The target is a universal stress protein from Alphaproteobacteria.

Target sequence: MYKHIMICTDGSELADKGVEHGLALAGQLGAKVTVLSVTEPLEPHVIQAAIHAGVDDPVIRYDQQIDEEMQRRFATITERAASYGVPLELVHEIDDFPAETIVRSARLKDCDLIVMSSHGRRGVQRLLLGSQTAEVVTHSQIPVLIVR

Starting binder sequence: MTKRALALDEEGRLYFIRIEENGTQRIYRLSREPIEIDGRKLIPLYLTDDTVTFRDVETGEFVVIKKEKVAENLRKKKKSSKWDGYFAYWLNN

A model of the two together, with the target as the first chain:
Amino acid sequence: MYKHIMICTDGSELADKGVEHGLALAGQLGAKVTVLSVTEPLEPHVIQAAIHAGVDDPVIRYDQQIDEEMQRRFATITERAASYGVPLELVHEIDDFPAETIVRSARLKDCDLIVMSSHGRRGVQRLLLGSQTAEVVTHSQIPVLIVR
Amino acid sequence: MTKRALALDEEGRLYFIRIEENGTQRIYRLSREPIEIDGRKLIPLYLTDDTVTFRDVETGEFVVIKKEKVAENLRKKKKSSKWDGYFAYWLNN
Repeated sequence: MYKHIMICTDGSELADKGVEHGLALAGQLGAKVTVLSVTEPLEPHVIQAAIHAGVDDPVIRYDQQIDEEMQRRFATITERAASYGVPLELVHEIDDFPAETIVRSARLKDCDLIVMSSHGRRGVQRLLLGSQTAEVVTHSQIPVLIVR
Repeated sequence: MTKRALALDEEGRLYFIRIEENGTQRIYRLSREPIEIDGRKLIPLYLTDDTVTFRDVETGEFVVIKKEKVAENLRKKKKSSKWDGYFAYWLNN
């Protein structure tokens, strides 16, 4: 049924449940997986100041610091995926609009399912869904599996 | 070896794509290197819905250019290659 599953994670404990469920599902279906993490870019004021101070390519330098955290997160997921025999593609996107990025990336990569947790790092636990998850559900043209 | 590209999606958004040696993809919405538009070297700073804001390298002034014009400029310089749903312009190095 599903052949290409996108699993979205922000590295939170709740997102880890989504990753586990998504990998287990992909393993049972023989699906490939794209794991997506979205982080916010460096603000333009900071970029401008760095360029004036002579820093070469400051956005990439800043994102290299974030990349170390992503590498640890992705290494953990890779270990989990190995136990399910799931082929992985690992993607880090840097964008101001996480929900829009998730929907767009799923379309561009030809995914047929999005797996994500009900809340993210900044979620209010009393709400049924976090704001980013609700936005993905609202705008997605493919099924979304929400893990609680 | 890390591979790098400028890229556009179907909506004309400008990205910088970096593929690490281990295969991990990093996709930045907003180019990090100067691009040449109408003879000017411009550093992309941020994107809006329909424009890209750049800093002119030589004058230091902010320049706002429509996404369609940026994309047109990229197409004129080099044909894109399709990569994973993006229209990529692969960089040397």

All structures and outcomes described here are computed predictions, not laboratory measurements.

## Mutant I27V

Ile27, in the binder's third strand, forms backbone hydrogen bonds with the target's His92 and Ile94 and rests against its Glu93. With valine here, predicted affinity decreases. The mutant cannot be placed reliably on the target. Valine suits a strand well, so the missing methylene group may matter for covering Glu93.

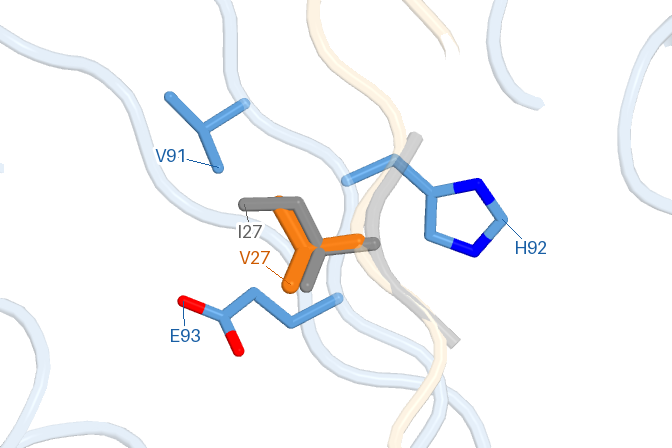
I27V near target Val91, His92 and Glu93, with the old side chain gray, the new one orange and target residues blue. Each close-up shows one of several predicted models, with close polar atoms joined by dashes; only those that persist from model to model count as bonds in the text.

## Mutant R29Q

On the same binder strand, Arg29 pairs with the backbone of target Ile94 and forms salt bridges to Asp95 and Glu100, though it lies near the like-charged Arg104. Glutamine makes the modelled interaction weaker. No dependable binding geometry emerges, probably because a neutral amide cannot replace the salt bridges.

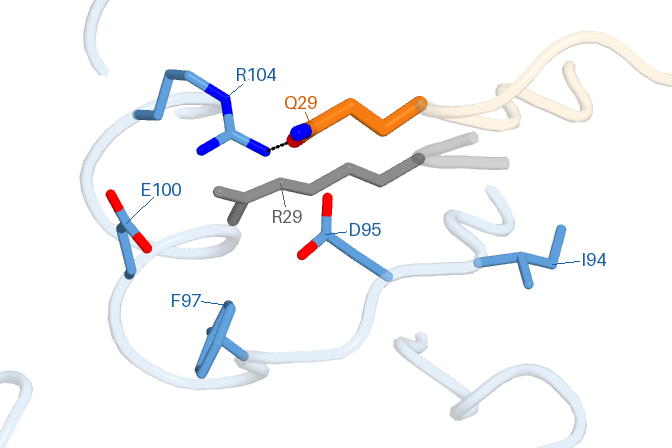
R29Q with target Ile94, Asp95, Phe97, Glu100 and Arg104.

## Mutant G85D

Gly85, in a binder loop, just grazes target Leu108. The aspartate mutant is a much poorer predicted binder, and its placement is uncertain. A charged side chain may fit badly beside leucine, or the loop may need glycine's flexibility.

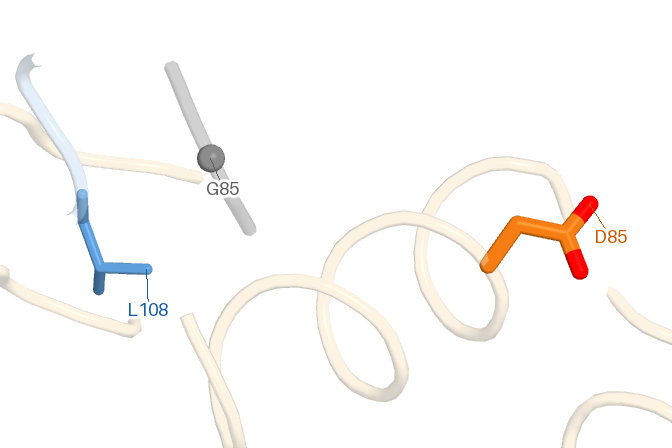
G85D beside target Leu108, with the mutant laid onto the earlier design's pose.

## Mutant F16M/I27V/R32H/Y86L

Binder Phe16 has no lasting target contact, and Ile27 pairs with the target strand. Arg32 and Tyr86 lean on the target's Val59 and Leu108, respectively. Predicted affinity decreases sharply, leaving no reliable arrangement to inspect. I27V was already unfavorable alone, but the other replacements' contributions cannot be separated.

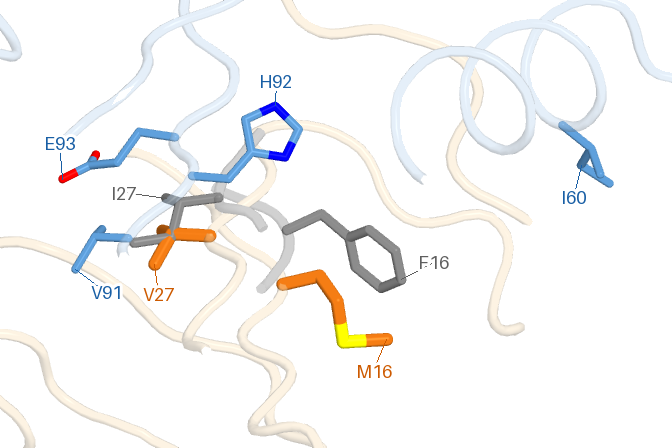
I27V and F16M with target Ile60, Val91, His92 and Glu93.

## Mutant R55W

The binder's loop residue Arg55 only brushes target Ile51. With tryptophan, the modelled interaction gets weaker. The new ring finds no steady partner, the binder shifts, and its Tyr46 and Phe62 lose contact with target Pro44 and Gln48. The cost therefore seems indirect.

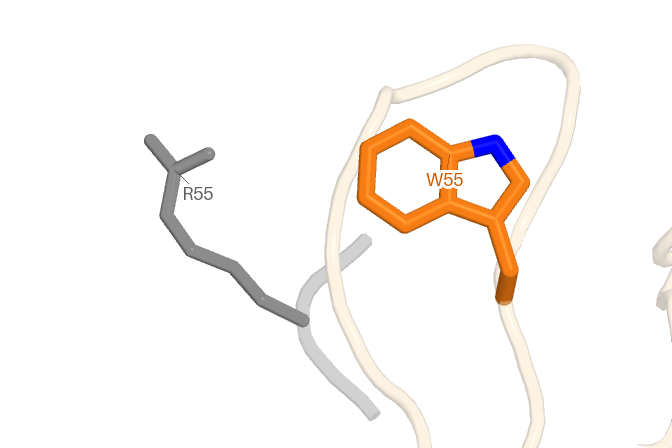
R55W, with the old binder laid onto the new pose and no target residue close enough to draw.

## Mutant T24I

Thr24, in the binder's third strand, sits against target Phe74 and Leu90. Isoleucine gives a better predicted binder, and this becomes the best design so far. Ile24 keeps both contacts and also reaches target Gln71. Elsewhere, binder Asp84 settles against target Lys109, while Tyr28 leaves target Asp63. Isoleucine retains threonine's strand-friendly branching, and its larger, nonpolar side chain probably suits this hydrophobic patch better.

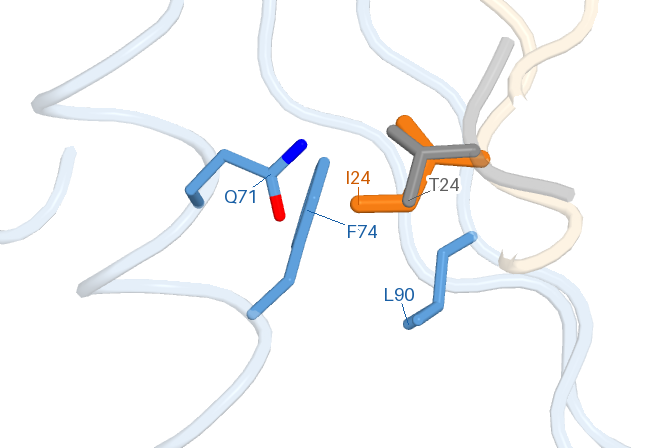
T24I with target Gln71, Phe74 and Leu90.

## Mutant Q25L/Y28R/R29A/D84S

Binder Gln25 hydrogen-bonds to target Glu89 and Lys109, and Tyr28 touches target Ile94. Arg29 and Asp84 form salt bridges, the first to the target's Asp95 and Glu100, the second to its Lys109. The modelled interaction gets much weaker. Backbone pairing survives and Arg28 gains a salt bridge to target Asp63, but those earlier side-chain hydrogen bonds and salt bridges disappear. Strand pairing apparently needs polar support, although no single replacement can be blamed.

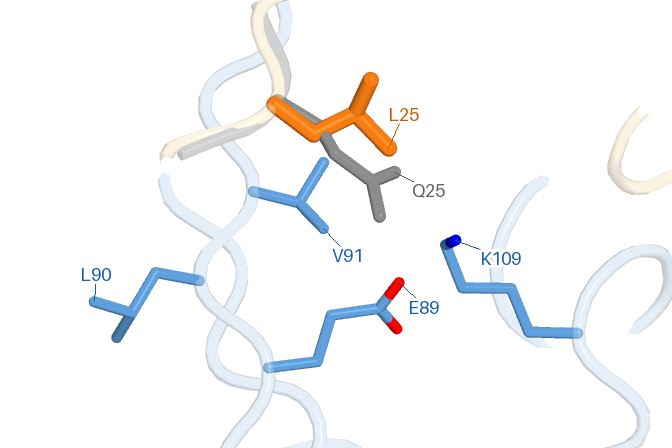
Q25L with target Glu89, Leu90, Val91 and Lys109.

## Mutant K67L

Lys67 lies in a binder loop without persistent target contact. With leucine, predicted affinity increases, and K67L joins T24I in the best design so far. Leu67 makes no steady contact either, so the contacts do not explain the gain.

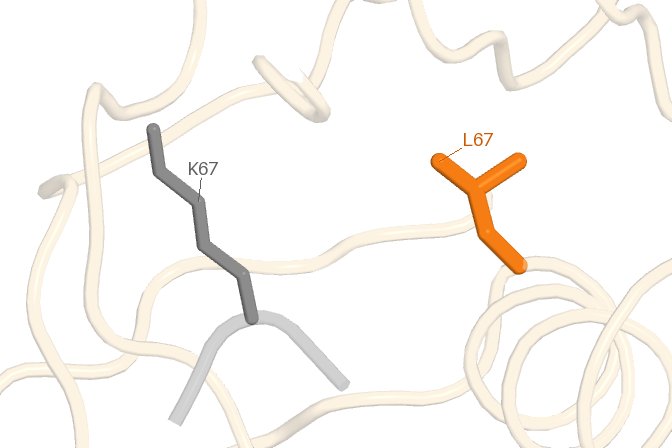
K67L, with the old binder laid onto the new pose and no target residue near enough to show.

## Mutant R18Y/E20D/L45I/R55F

In the binder's second strand, Arg18 forms a salt bridge with target Asp67, while Glu20 lies near that same negative charge. The loop residues Leu45 and Arg55 have no steady partners. This is a far poorer predicted binder, with no well-defined position on the target. Losing the Arg18 salt bridge is one plausible cause among four simultaneous changes.

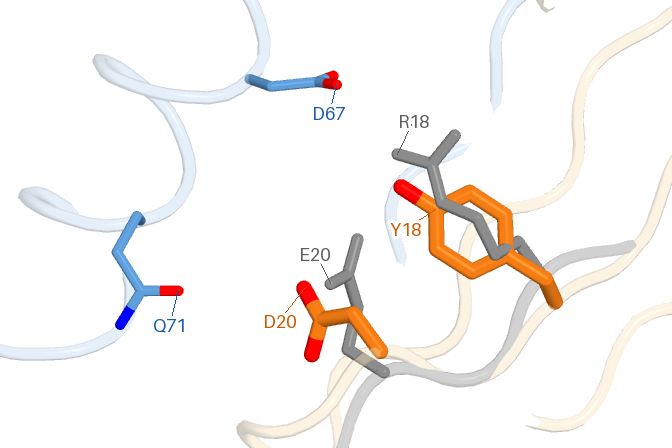
E20D and R18Y with target Asp67 and Gln71.

## Mutant E20D/Y28Q/D84E/Y89F

Binder Glu20 sits near target Asp67, and Tyr28 touches target Ile94. Binder Asp84 bridges to target Lys109 beside the like-charged Glu89, while binder Tyr89 makes no lasting contact. The modelled interaction gets stronger, and all four replacements enter the best design so far.

Asp20 no longer crowds Asp67 and lightly touches target Gln71. Gln28 and Glu84 preserve their predecessors' contacts, and Phe89 stays out of the interface. Binder Arg26 gains contact with Ile94 and Arg29 is no longer close to target Arg104, though binder Asn22 loses a hydrogen bond to Gln71. Reduced charge repulsion may help, but no replacement can be credited individually.

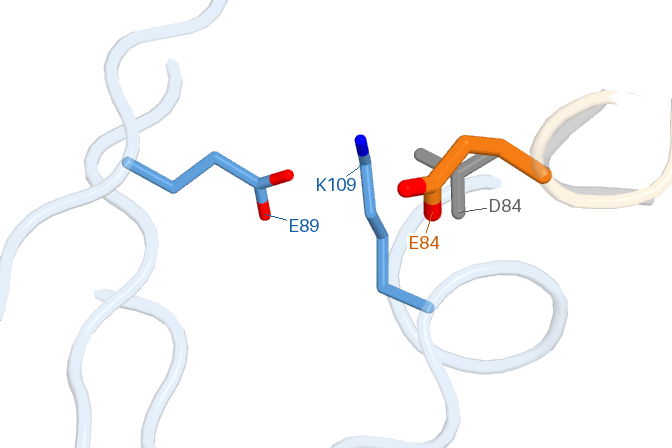
D84E with target Glu89 and Lys109.

## Mutant G23A/R29E/Y46W/Y86H

Binder Gly23 skims target Leu90, Arg29 bridges to target Asp95, and Tyr46 rests on target Val59. Tyr86 hydrogen-bonds to the target's Arg104 and covers its Leu108. Predicted affinity decreases steeply, and the model finds no trustworthy docking. Placing glutamate beside Asp95 is a likely contributor, consistent with R29Q, though it is not isolated here.

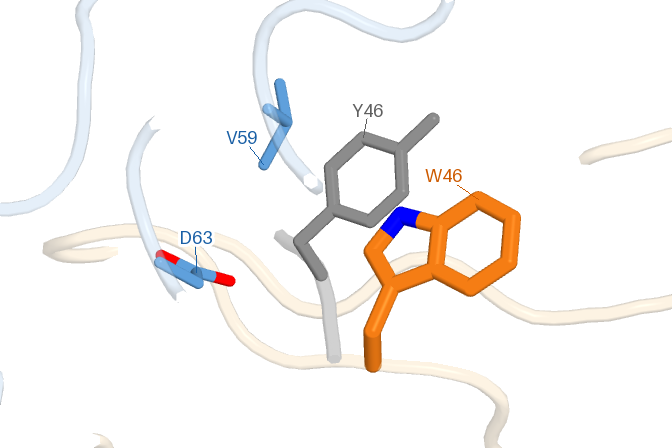
Y46W with target Val59 and Asp63, the mutant laid onto the earlier design's pose.

## Mutant Q28R/L45I/K76D/K78L

Binder Gln28 contacts target Ile94, whereas Leu45, Lys76 and Lys78 occupy loops without steady target partners. The result is a much poorer predicted binder. Arg28 keeps the Ile94 contact and adds a salt bridge to target Asp63, Ile45 grazes target Ile47 and Val59, and the other two remain unengaged. These contacts do not account for the loss, and an added salt bridge evidently guarantees no gain.

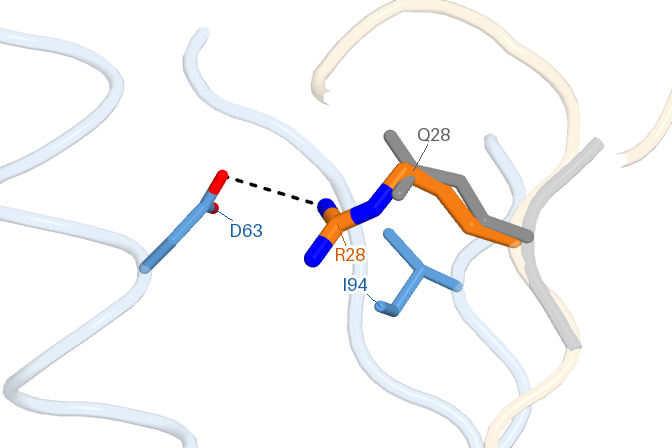
Q28R with target Asp63 and Ile94.

## Mutant Y86H

Tyr86, in the binder's fifth strand, hydrogen-bonds to target Arg104 and lies against Leu108. With histidine alone, predicted affinity is essentially unchanged, and the best design so far keeps tyrosine. His86 retains the hydrogen bond but loses Leu108, while binder Leu45 picks up target Pro44. A smaller polar ring seems adequate, suggesting that the earlier four-replacement mutant containing Y86H suffered mainly from its other changes.

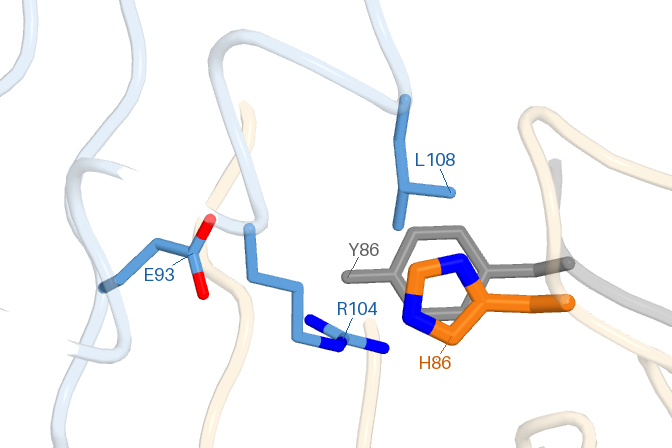
Y86H with target Glu93, Arg104 and Leu108.

## Mutant Y15E

Tyr15, in the binder's second strand, lies against target Arg104. With glutamate, the modelled interaction gets far weaker. Glu15 forms a salt bridge to Arg104 but also approaches the target's negative Glu93. The binder shifts, its Arg13 loses a salt bridge to target Glu100, and its Arg29 loses the backbone bond to Ile94. An aromatic ring probably works better because it can engage arginine without repelling the neighboring acid.

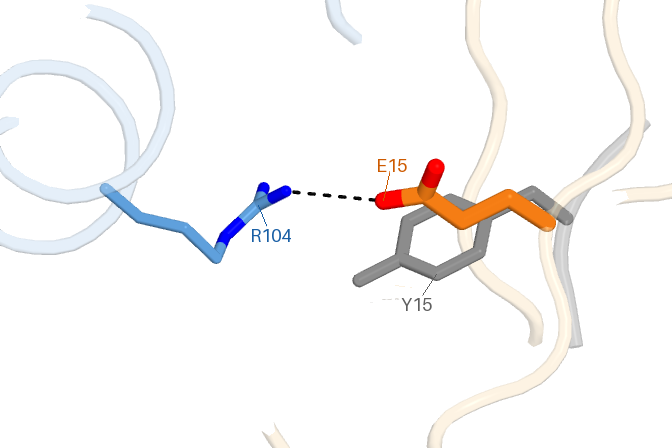
Y15E with target Arg104.

## Mutant Q25M/R26K/I27D/Y46F

Binder Gln25 and Ile27 pair with the target strand, Arg26 bridges to target Asp67, and Tyr46 touches target Val59. Predicted affinity decreases greatly, and the binding arrangement becomes uncertain. Methionine gives up Gln25's side-chain hydrogen bonds, while aspartate favors strands poorly and would face target Glu93. Either could contribute, but the four effects are entangled.

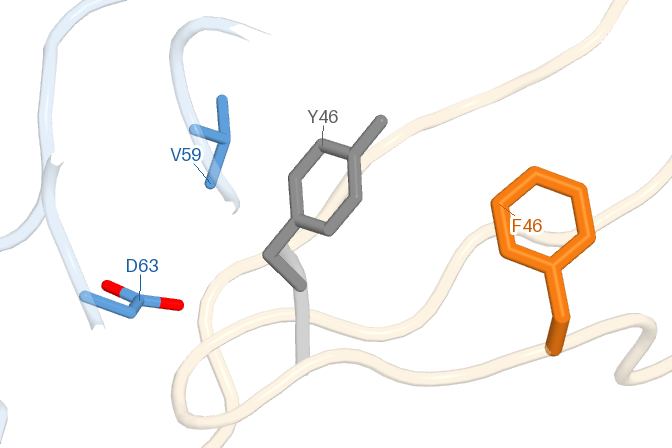
Y46F with target Val59 and Asp63, the mutant laid onto the earlier design's pose.

## Mutant Q28E

Binder Gln28 rests against target Ile94. Glutamate, almost identical in shape, makes a far poorer predicted binder. No convincing placement remains. The charge is the likely cause, since it would sit beside hydrophobic Ile94 and near target Asp63, which arginine reached from this position.

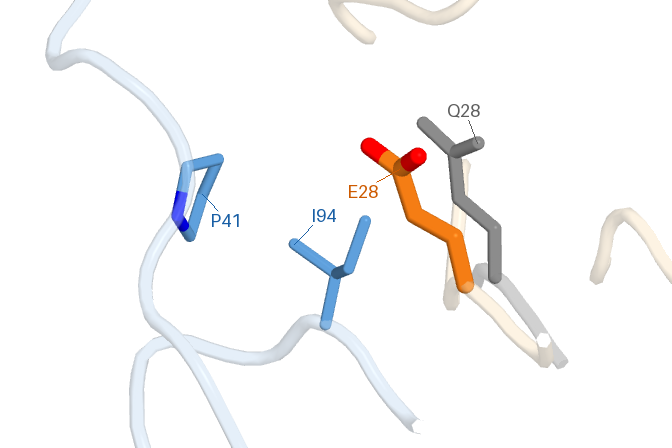
Q28E with target Pro41 and Ile94.

## What the target favors

The best design overall carries E20D/T24I/Y28Q/K67L/D84E/Y89F. It is a much better predicted binder than the start, with a confidently modelled interface.

Final binder sequence: MTKRALALDEEGRLYFIRIDENGIQRIQRLSREPIEIDGRKLIPLYLTDDTVTFRDVETGEFVVIKLEKVAENLRKKKKSSKWEGYFAFWLNN

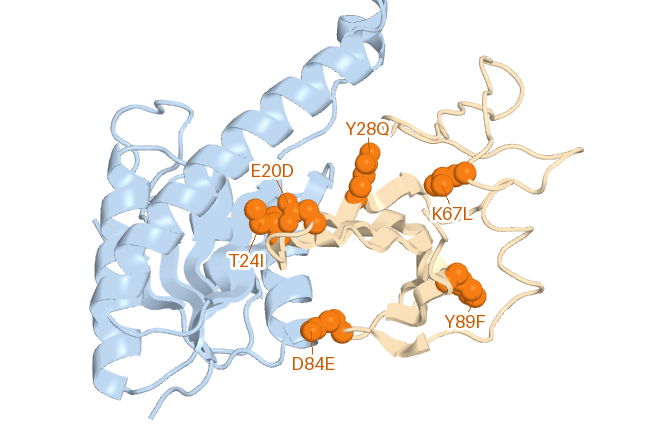
The final complex, with the target pale blue, the binder pale orange and side chains that differ from the start as orange spheres.

The predictions favor a binder strand whose positions 25, 27 and 29 pair with the backbone of target Leu90, His92 and Ile94. Along it, they favor hydrophobic Ile24 against target Phe74 and Leu90, hydrogen-bonding Gln25 toward target Glu89 and Lys109, and isoleucine over valine at 27. Position 28 suits a neutral side chain, and position 29 an arginine facing target Asp95.

Around this strand, the preferred model has binder Arg18 and Arg26 facing target Asp67, Arg13 facing target Glu100, and Glu84 facing target Lys109, though none was tested alone. Target Arg104 is best met by an aromatic ring at binder position 15 and a hydrogen-bonding ring at 86, either tyrosine or histidine.

The predictions argue against acidic side chains at binder positions 15, 28 and 85, removing the positive charge at 29, and tryptophan at 55. They give no reason to pursue a new salt bridge at the expense of existing strand pairing and polar contacts.